Side-chain edits in a minibinder against an effector-binding domain

A proline stood out on one helix of the target, its ring offering a small nonpolar surface for a binder's side chains to gather around. Alanines and a glycine lay beside it, and the site continued across aromatic residues to a pair of charged ones. The target was an effector-binding domain-containing protein from the Terrabacteria group, possibly a single domain of it. All structures and binding outcomes described here were computed, and none was measured.

Target sequence: MFEIRVRDVPQQRVVTEEGLHDQAGLQAWLPGAMARVAERARAAGGLLGTVDWPFLERSGRADELVFVVIYEGNPNEGPTEIEVCAVVATGGDRTIEALREAYVRVTKGDVVSGRLGEVYEAIEKWITANGLSVASAPRETYWTDFGAAQDDDEVFDVAFPVT

Starting binder sequence: NRRRRRRLRFLRLFIRNFKEYVDENPDQFSDAQYAFAEEAYERYSKKEDYTDEEMEELAREMKEFLPGHPYGIFFEFFLYR

A model of the two together, with the target as the first chain:
Amino acid sequence: MFEIRVRDVPQQRVVTEEGLHDQAGLQAWLPGAMARVAERARAAGGLLGTVDWPFLERSGRADELVFVVIYEGNPNEGPTEIEVCAVVATGGDRTIEALREAYVRVTKGDVVSGRLGEVYEAIEKWITANGLSVASAPRETYWTDFGAAQDDDEVFDVAFPVT
Amino acid sequence: NRRRRRRLRFLRLFIRNFKEYVDENPDQFSDAQYAFAEEAYERYSKKEDYTDEEMEELAREMKEFLPGHPYGIFFEFFLYR
């Protein structure tokens, strides 16, 4: 059973790259896109990490870069627009407006056991059951080194903006 | 075997894109990381299939050679995504 939480996310400035990809294309494109937006964000001098965002509740963790990946559709159903964002203090390409989101913090074990579809479904059912509506595209917020994580480590958030 | 075909397509695309990124951005990588990218490309660019052991070994190598880099961070993630 996944624990659904709700939080307020402040306005975020981002350096971003968009692409149109199905699942296999996404898998091939995303690491390079992340590397490119991170390098652009570092060049701007304002790249923010986990310790800069109290809403992530990551106190006591090493400062890690924060990425937001926004999915306008399901890449398993065909090519969809995907936006890879690196969060910056100032500058950047655009603003992600402040929002409220319902989210699940997933572990590496959840991912390697193939439970991500269940996570998305659980959040959507929770939203409906609590009289809320999905306000915009779901996102995944990455703030750890997944490769270095252990199975019980929390590795990223799956979130749906709500109204 | 749709799952196996997806993993093979993923592997070929990922390794090619990684090699291309390294070639285009040599200043971001040590000589050892560059050599790893070239070796991984040569090893996997022609494979028609691969074993679970080969995938596990590549995942370990990606972590070892690319700590903190998106290609190292996310290789294992995308095996399961």
């Amino acid at each position: 059973m996944f624990e659904i939480r709700v939080r307020d996310v402040p306005q975020q400035r981002v350096v971003t790259e968009e692409g149109l990809h199905d699942q296999a294309g996404l898998q091939a494109w995303l690491p390079g896109a992340m590397a490119r937006v991170a390098e652009r964000a570092r060049a701007a001098g304002g790249l923010l990490g986990t310790v800069d965002w109290p809403f992530l509740e990551r106190s006591g963790r090493a400062d890690e870069l924060v990425f937001v990946v926004i999915y306008e559709g399901n890449p398993n159903e065909g090519p969809t627009e995907i936006e890879v964002c690196a969060v910056v203090a100032t500058g950047g390409d655009r603003t992600i407006e402040a929002l409220r989101e319902a989210y699940v913090r997933v572990t590496k074990g959840d991912v390697v056991s193939g439970r991500l579809g269940e996570v998305y479904e659980a959040i959507e059912k929770w939203i409906t059951a609590n009289g809320l509506s999905v306000a915009s595209a779901p996102r995944e917020t990455y703030w750890t080194d997944f490769g270095a994580a252990q199975d019980d480590d929390e590795v990223f958030d799956v979130a749906f903006p709500v109204t | 075997n749709r799952r196996r075909r997806r993993r093979l397509r993923f592997l070929r695309l990922f390794i090619r894109n990684f090699k291309e990124y390294v070639d285009e951005n040599p200043d971001q990588f040590s000589d050892a990381q560059y050599a790893f990218a070239e070796e991984a490309y040569e090893r996997y660019s022609k494979k028609e299939d691969y074993t679970d052991e080969e995938m596990e070994e590549l995942a370990r190598e990606m972590k070892e050679f690319l700590p903190g880099h998106p290609y190292g961070i996310f290789f294992e993630f995308f095996l399961y995504r």

The 81-residue binder used mainly its first and fourth helices. The first lay along the target helix bearing that proline, Pro31, while the fourth reached from Pro31 to the target's Tyr142, Phe146 and Phe156. Each variant was made from, and compared with, the best design so far, called the reference.

The first variant combined Arg9Lys and Tyr21Trp and was predicted to weaken binding greatly. In the binder's first helix, Lys9 lost the contact arginine had made with target Ala24, while Trp21 kept target Ala35 and added Arg36. Binder Gln28 also left target Glu39. The bulkier ring may have disturbed its surroundings, but either edit could have been responsible.

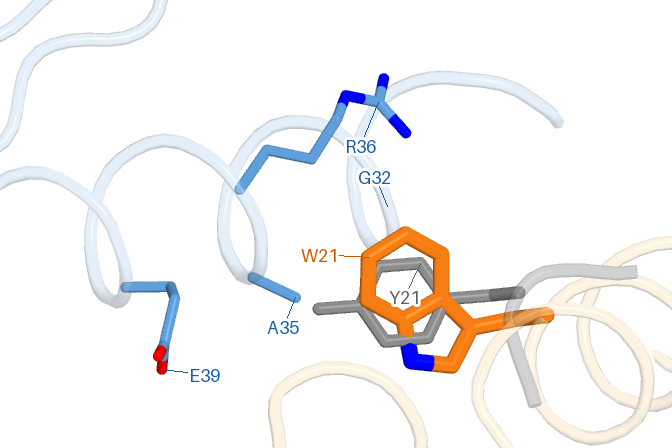
Tyr21Trp near target Gly32, Ala35, Arg36 and Glu39, with the old side chain gray, the new one orange and target residues blue. Only one of the repeated predictions is pictured each time, with dashes for its possible hydrogen bonds; the description keeps to bonds found in a majority of the models.

Tyr71His, in the fourth helix, had a negative predicted effect. Tyrosine had covered target Pro31 and Gly32, whereas histidine reached only Pro31, and binder Leu13 lost target Ala28. Glycine leaves a flat patch on a helix, which the smaller, more polar ring probably covered less well.

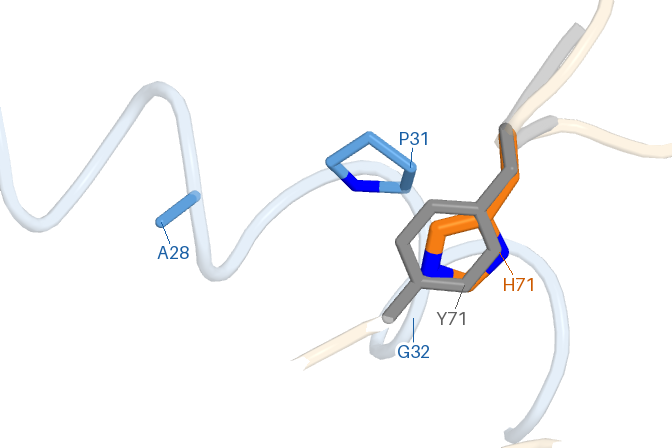
Binder Tyr71His beside target Ala28, Pro31 and Gly32.

Gln28Phe with Arg81Lys was predicted to weaken binding sharply. Binder loop residue 28 still met target Glu39. At the binder's end, Lys81 kept the contact with target Leu116 and the salt bridge to Glu140, and added a hydrogen bond to the target's own Tyr71. However, binder Leu13 and Phe77 lost target Ala28 and Tyr142, respectively, which may have outweighed that bond.

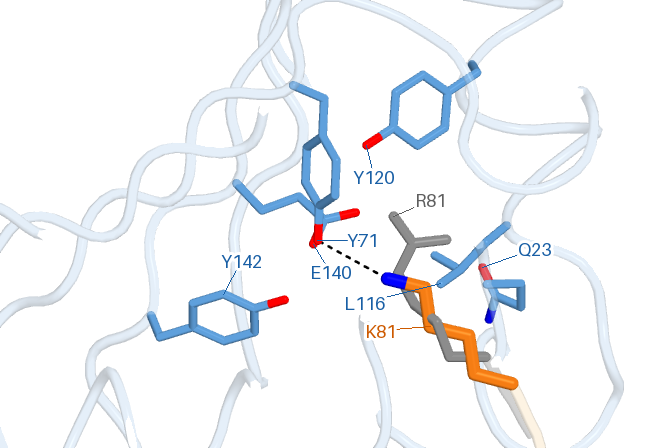
Arg81Lys among target Tyr71, Leu116, Tyr120 and Glu140.

Phe10Met, Tyr21Phe and Ile73Met together left predicted binding about the same, and were not kept. Binder Met10 added target Ala24 to its Gln27 contact, and binder Phe21 added target Gly32 to Ala35, while binder Gln28 lost target Glu39. In the fourth helix, Met73 behaved like isoleucine, resting against target Asp145 and forming a backbone-to-backbone hydrogen bond with Gly147.

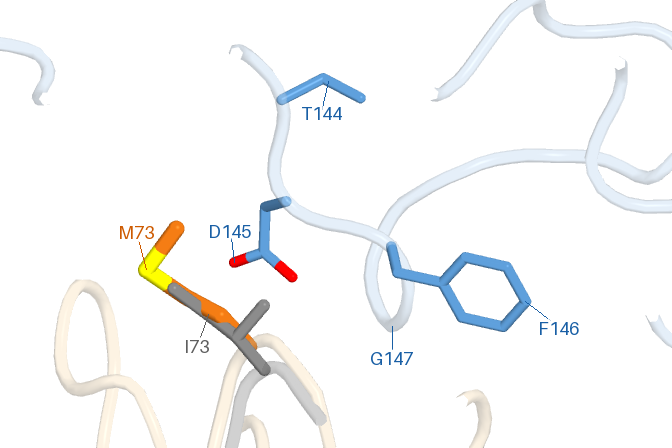
Ile73Met beside the target loop from Thr144 to Gly147.

For His69Thr with Tyr80Trp, the predicted effect was strongly negative. Binder His69, in a loop, had only grazed target Ala35, and Tyr80, in the fourth helix, had leaned on target Val112. The variant could not be placed reliably on the target, so no new contacts could explain the loss.

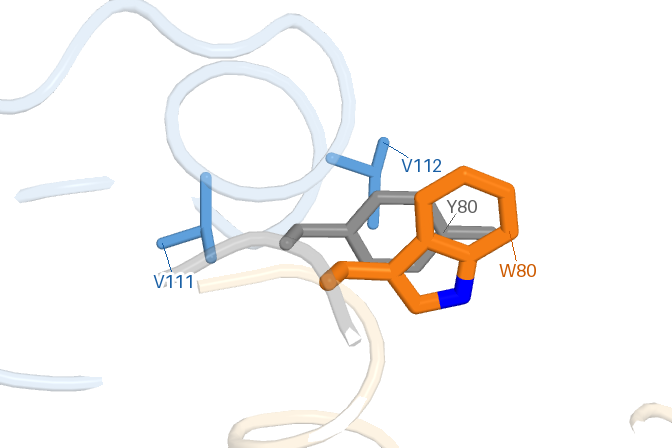
Tyr80Trp with target Val111 and Val112.

Tyr21Leu with Pro70Phe was also expected to weaken binding greatly, and its bound arrangement was uncertain. Binder Tyr21 had touched target Ala35, while Pro70, at the start of the fourth helix, had nestled against target Pro31, Met34 and Ala35. Proline is compact and suits a helix's first turn, so phenylalanine may have fitted poorly, though the edits were not separated.

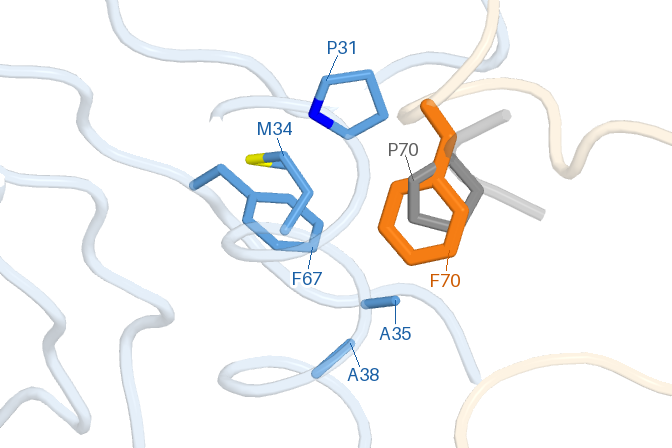
Pro70Phe with target Pro31, Met34, Ala35, Ala38 and Phe67.

Lys63Arg with Ile73Met was predicted to strengthen binding, and this variant replaced the starting design as the reference. Arg63, in the binder's third helix, met target Gly147 just as lysine had, and Met73 preserved the contacts with target Asp145 and Gly147. Arginine's flat tip or methionine's flexibility might have suited this loop, but the unchanged contacts did not explain the gain.

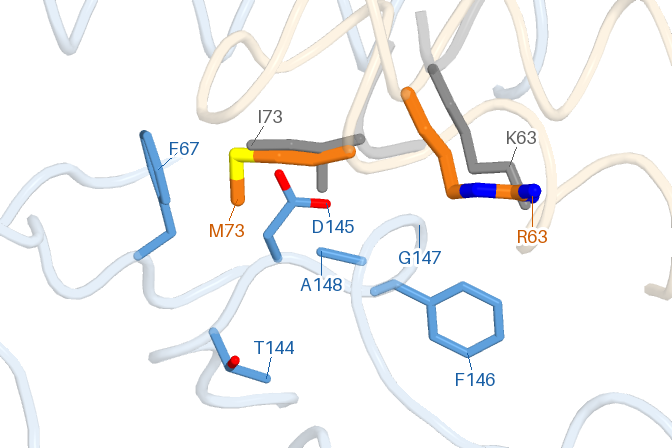
Ile73Met and Lys63Arg near target Asp145, Phe146, Gly147 and Ala148.

Asn17Gly, in the first helix, had a positive predicted effect and was carried forward. Asparagine had touched target Ala28 and hydrogen-bonded to its backbone, whereas glycine made no lasting contact. Meanwhile, binder Phe74 gained target Leu30 and Pro31. Removing the side chain may have let the nonpolar surfaces settle together, repaying the lost hydrogen bond.

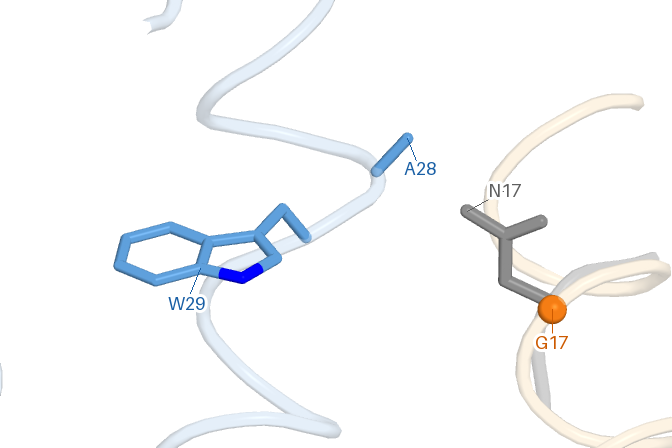
Asn17Gly opposite target Ala28 and Trp29.

The combination of Phe14Leu, Glu76Lys and Arg81Tyr was predicted to weaken binding severely, and gave no dependable placement. In the reference, binder Phe14 lay against target Pro31, while binder Glu76 and Arg81 formed salt bridges with target Lys108 and Glu140. Reversing one charge and removing the other plausibly cost both bridges, although losing the ring at position 14 could also have mattered.

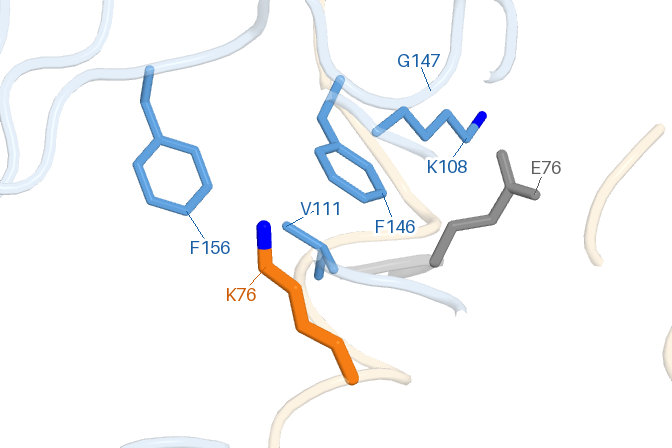
Glu76Lys near target Lys108, Val111 and Phe146, with the variant laid onto the earlier design's pose.

Leu13Asn, Tyr21Phe and Phe78Leu together were predicted to strengthen binding, and all three entered the reference. Binder Leu13 had by then no stable contact, but Asn13 touched target Ala24 and hydrogen-bonded to Gln27, a natural partner for its amide. Binder Phe21 kept target Gly32 and Ala35. Binder Leu78 kept target Gln27 and traded Leu26 and Leu30 for Pro31.

The changes spread further. Binder Met73 regained its backbone bond to target Gly147, which had lapsed, and binder Phe77 and Tyr80 picked up target Tyr142 and Val111, respectively. Binder Gln28 lost target Glu39, and hydrogen bonds from binder Gly68 and Tyr71 to target Asp145 and Gly32 disappeared. No single edit could be credited.

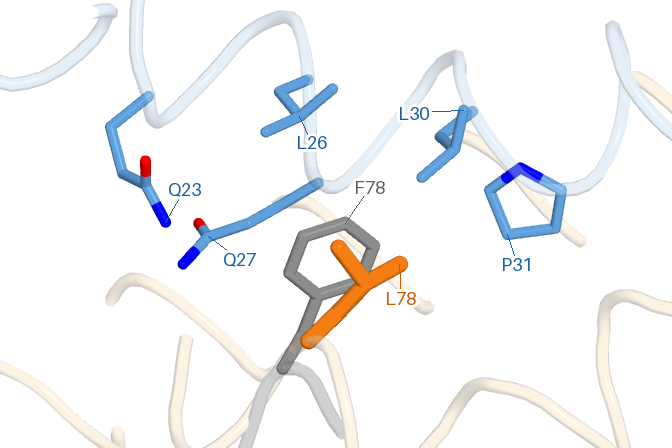
Phe78Leu among target Leu26, Gln27, Leu30 and Pro31.

Ser45Ala was essentially neutral in its predicted effect and was not retained. The position lay in the binder's second helix, where neither side chain steadily engaged the target.

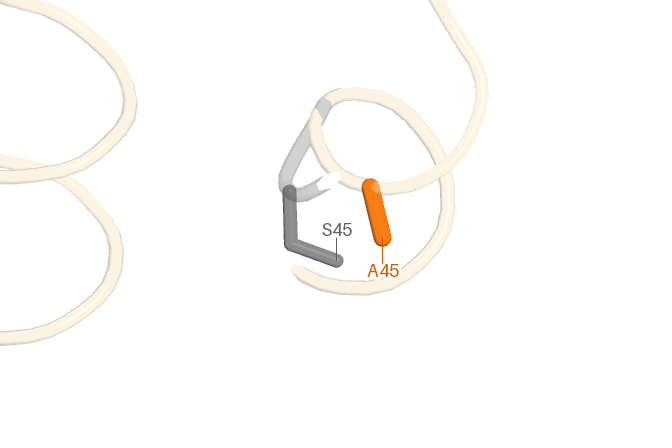
Ser45Ala, with no target residue close enough to be drawn.

The predicted effect of Phe10Leu was negative. Leucine still touched target Gln27, and binder Phe77 gained target Val111, but binder Asn13 lost its hydrogen bond to Gln27. The ring may have helped hold that glutamine in position. Methionine had appeared here in a neutral variant, but alongside other edits and before Asn13 was present.

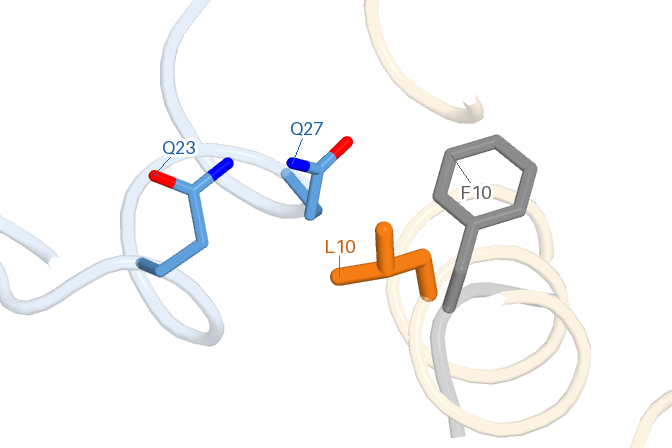
Phe10Leu beside target Gln23 and Gln27.

Phe77Ile with Tyr80Met was predicted to weaken binding substantially. Binder Ile77 kept target Phe146 and Phe156 but no longer reached Tyr142, while Met80 retained target Val111 and Val112. Binder Asn13 lost its contacts and Met73 its backbone bond, although binder Gly68 regained its bond to target Asp145. A shorter, branched side chain probably filled the aromatic cluster poorly, but a contribution from Met80 could not be excluded.

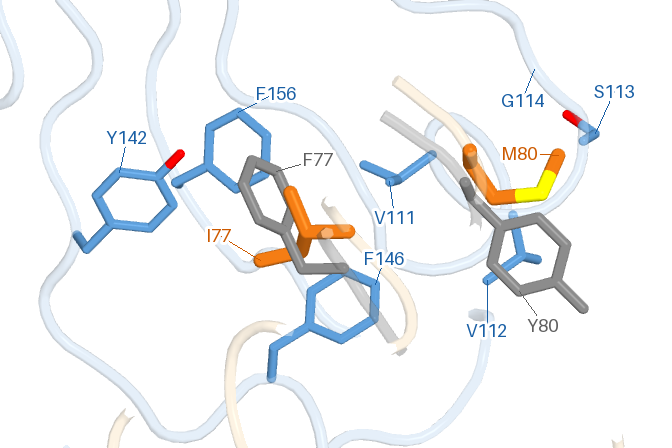
Phe77Ile and Tyr80Met with target Val111, Val112, Tyr142, Phe146 and Phe156.

Pro70Lys with Glu76Arg had a large negative predicted effect, leaving the binder's position unresolved. Lysine put a charge where proline had met the nonpolar target residues Pro31, Met34 and Ala35. Arginine replaced a glutamate that had touched target Phe146 and paired with Lys108, inviting repulsion. Either mismatch might have been enough.

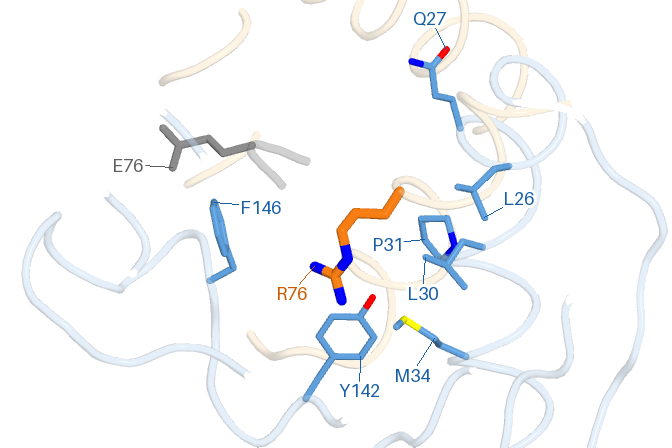
Glu76Arg with target residues including Met34, Tyr142 and Phe146, the variant being laid onto the earlier design's pose.

Arg9Glu with Phe77Pro was expected to weaken binding greatly. Binder residue 9 only brushed target Gln27 before and after. Binder Pro77 kept target Phe146 but lost Tyr142 and Phe156, and the backbone bond from binder Met73 to target Gly147 disappeared. Proline lacks both an aromatic ring and the backbone hydrogen needed within a helix, making it the likelier cause.

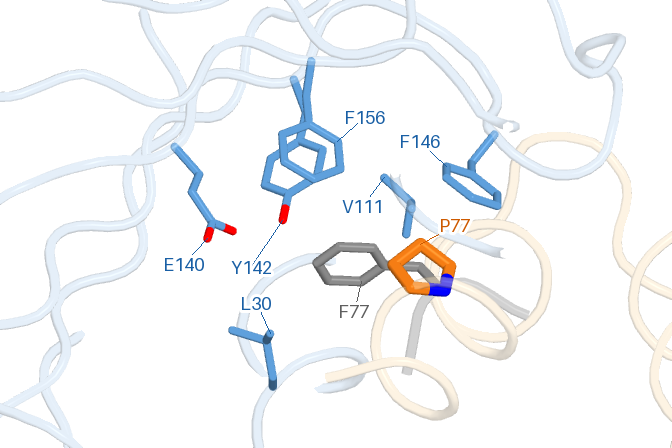
Phe77Pro facing target Tyr142, Phe146 and Phe156.

The best design overall carried Leu13Asn, Asn17Gly, Tyr21Phe, Lys63Arg, Ile73Met and Phe78Leu, and its predicted binding was far better than that of the start, with a confidently modelled interface.

Final binder sequence: NRRRRRRLRFLRNFIRGFKEFVDENPDQFSDAQYAFAEEAYERYSKKEDYTDEEMEELAREMREFLPGHPYGMFFEFLLYR

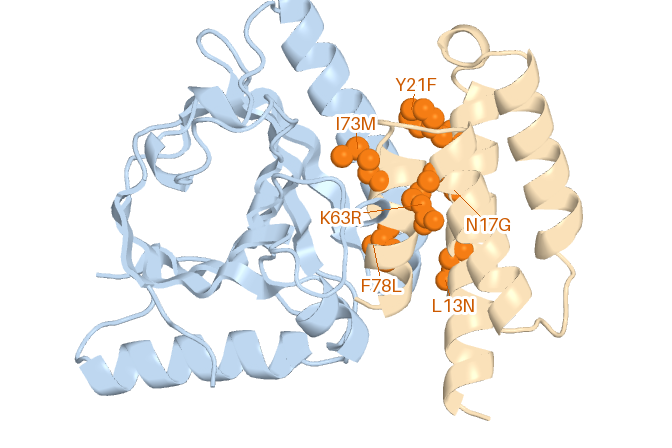
The whole final complex, with the target pale blue, the binder pale orange and side chains that differ from the start as orange spheres.

The predictions favored an interface carried by the binder's fourth helix. Around target Pro31 and Met34, this meant a compact Pro70 with aromatic Tyr71 and Phe74, supported by Leu78 and the first helix's Phe14. Binder Phe77 spanned the target's aromatic cluster, Tyr80 covered its two valines, and Met73 and Arg63 lay against its Gly147 loop. An acid at binder position 76 and arginine at 81 complemented target Lys108 and Glu140.

On the binder's first helix, the predictions favored Phe10 and Asn13 beside target Gln27, glycine at 17, and phenylalanine at 21 over target Gly32 and Ala35. They disfavored smaller replacements for the rings at binder positions 71 and 77, leucine at 10, bulk or charge at 70, and positive charge at 76. The preferences at 10, 17 and 71 rested on single edits, while the rest were inferred, less securely, from combined edits or persistent contacts.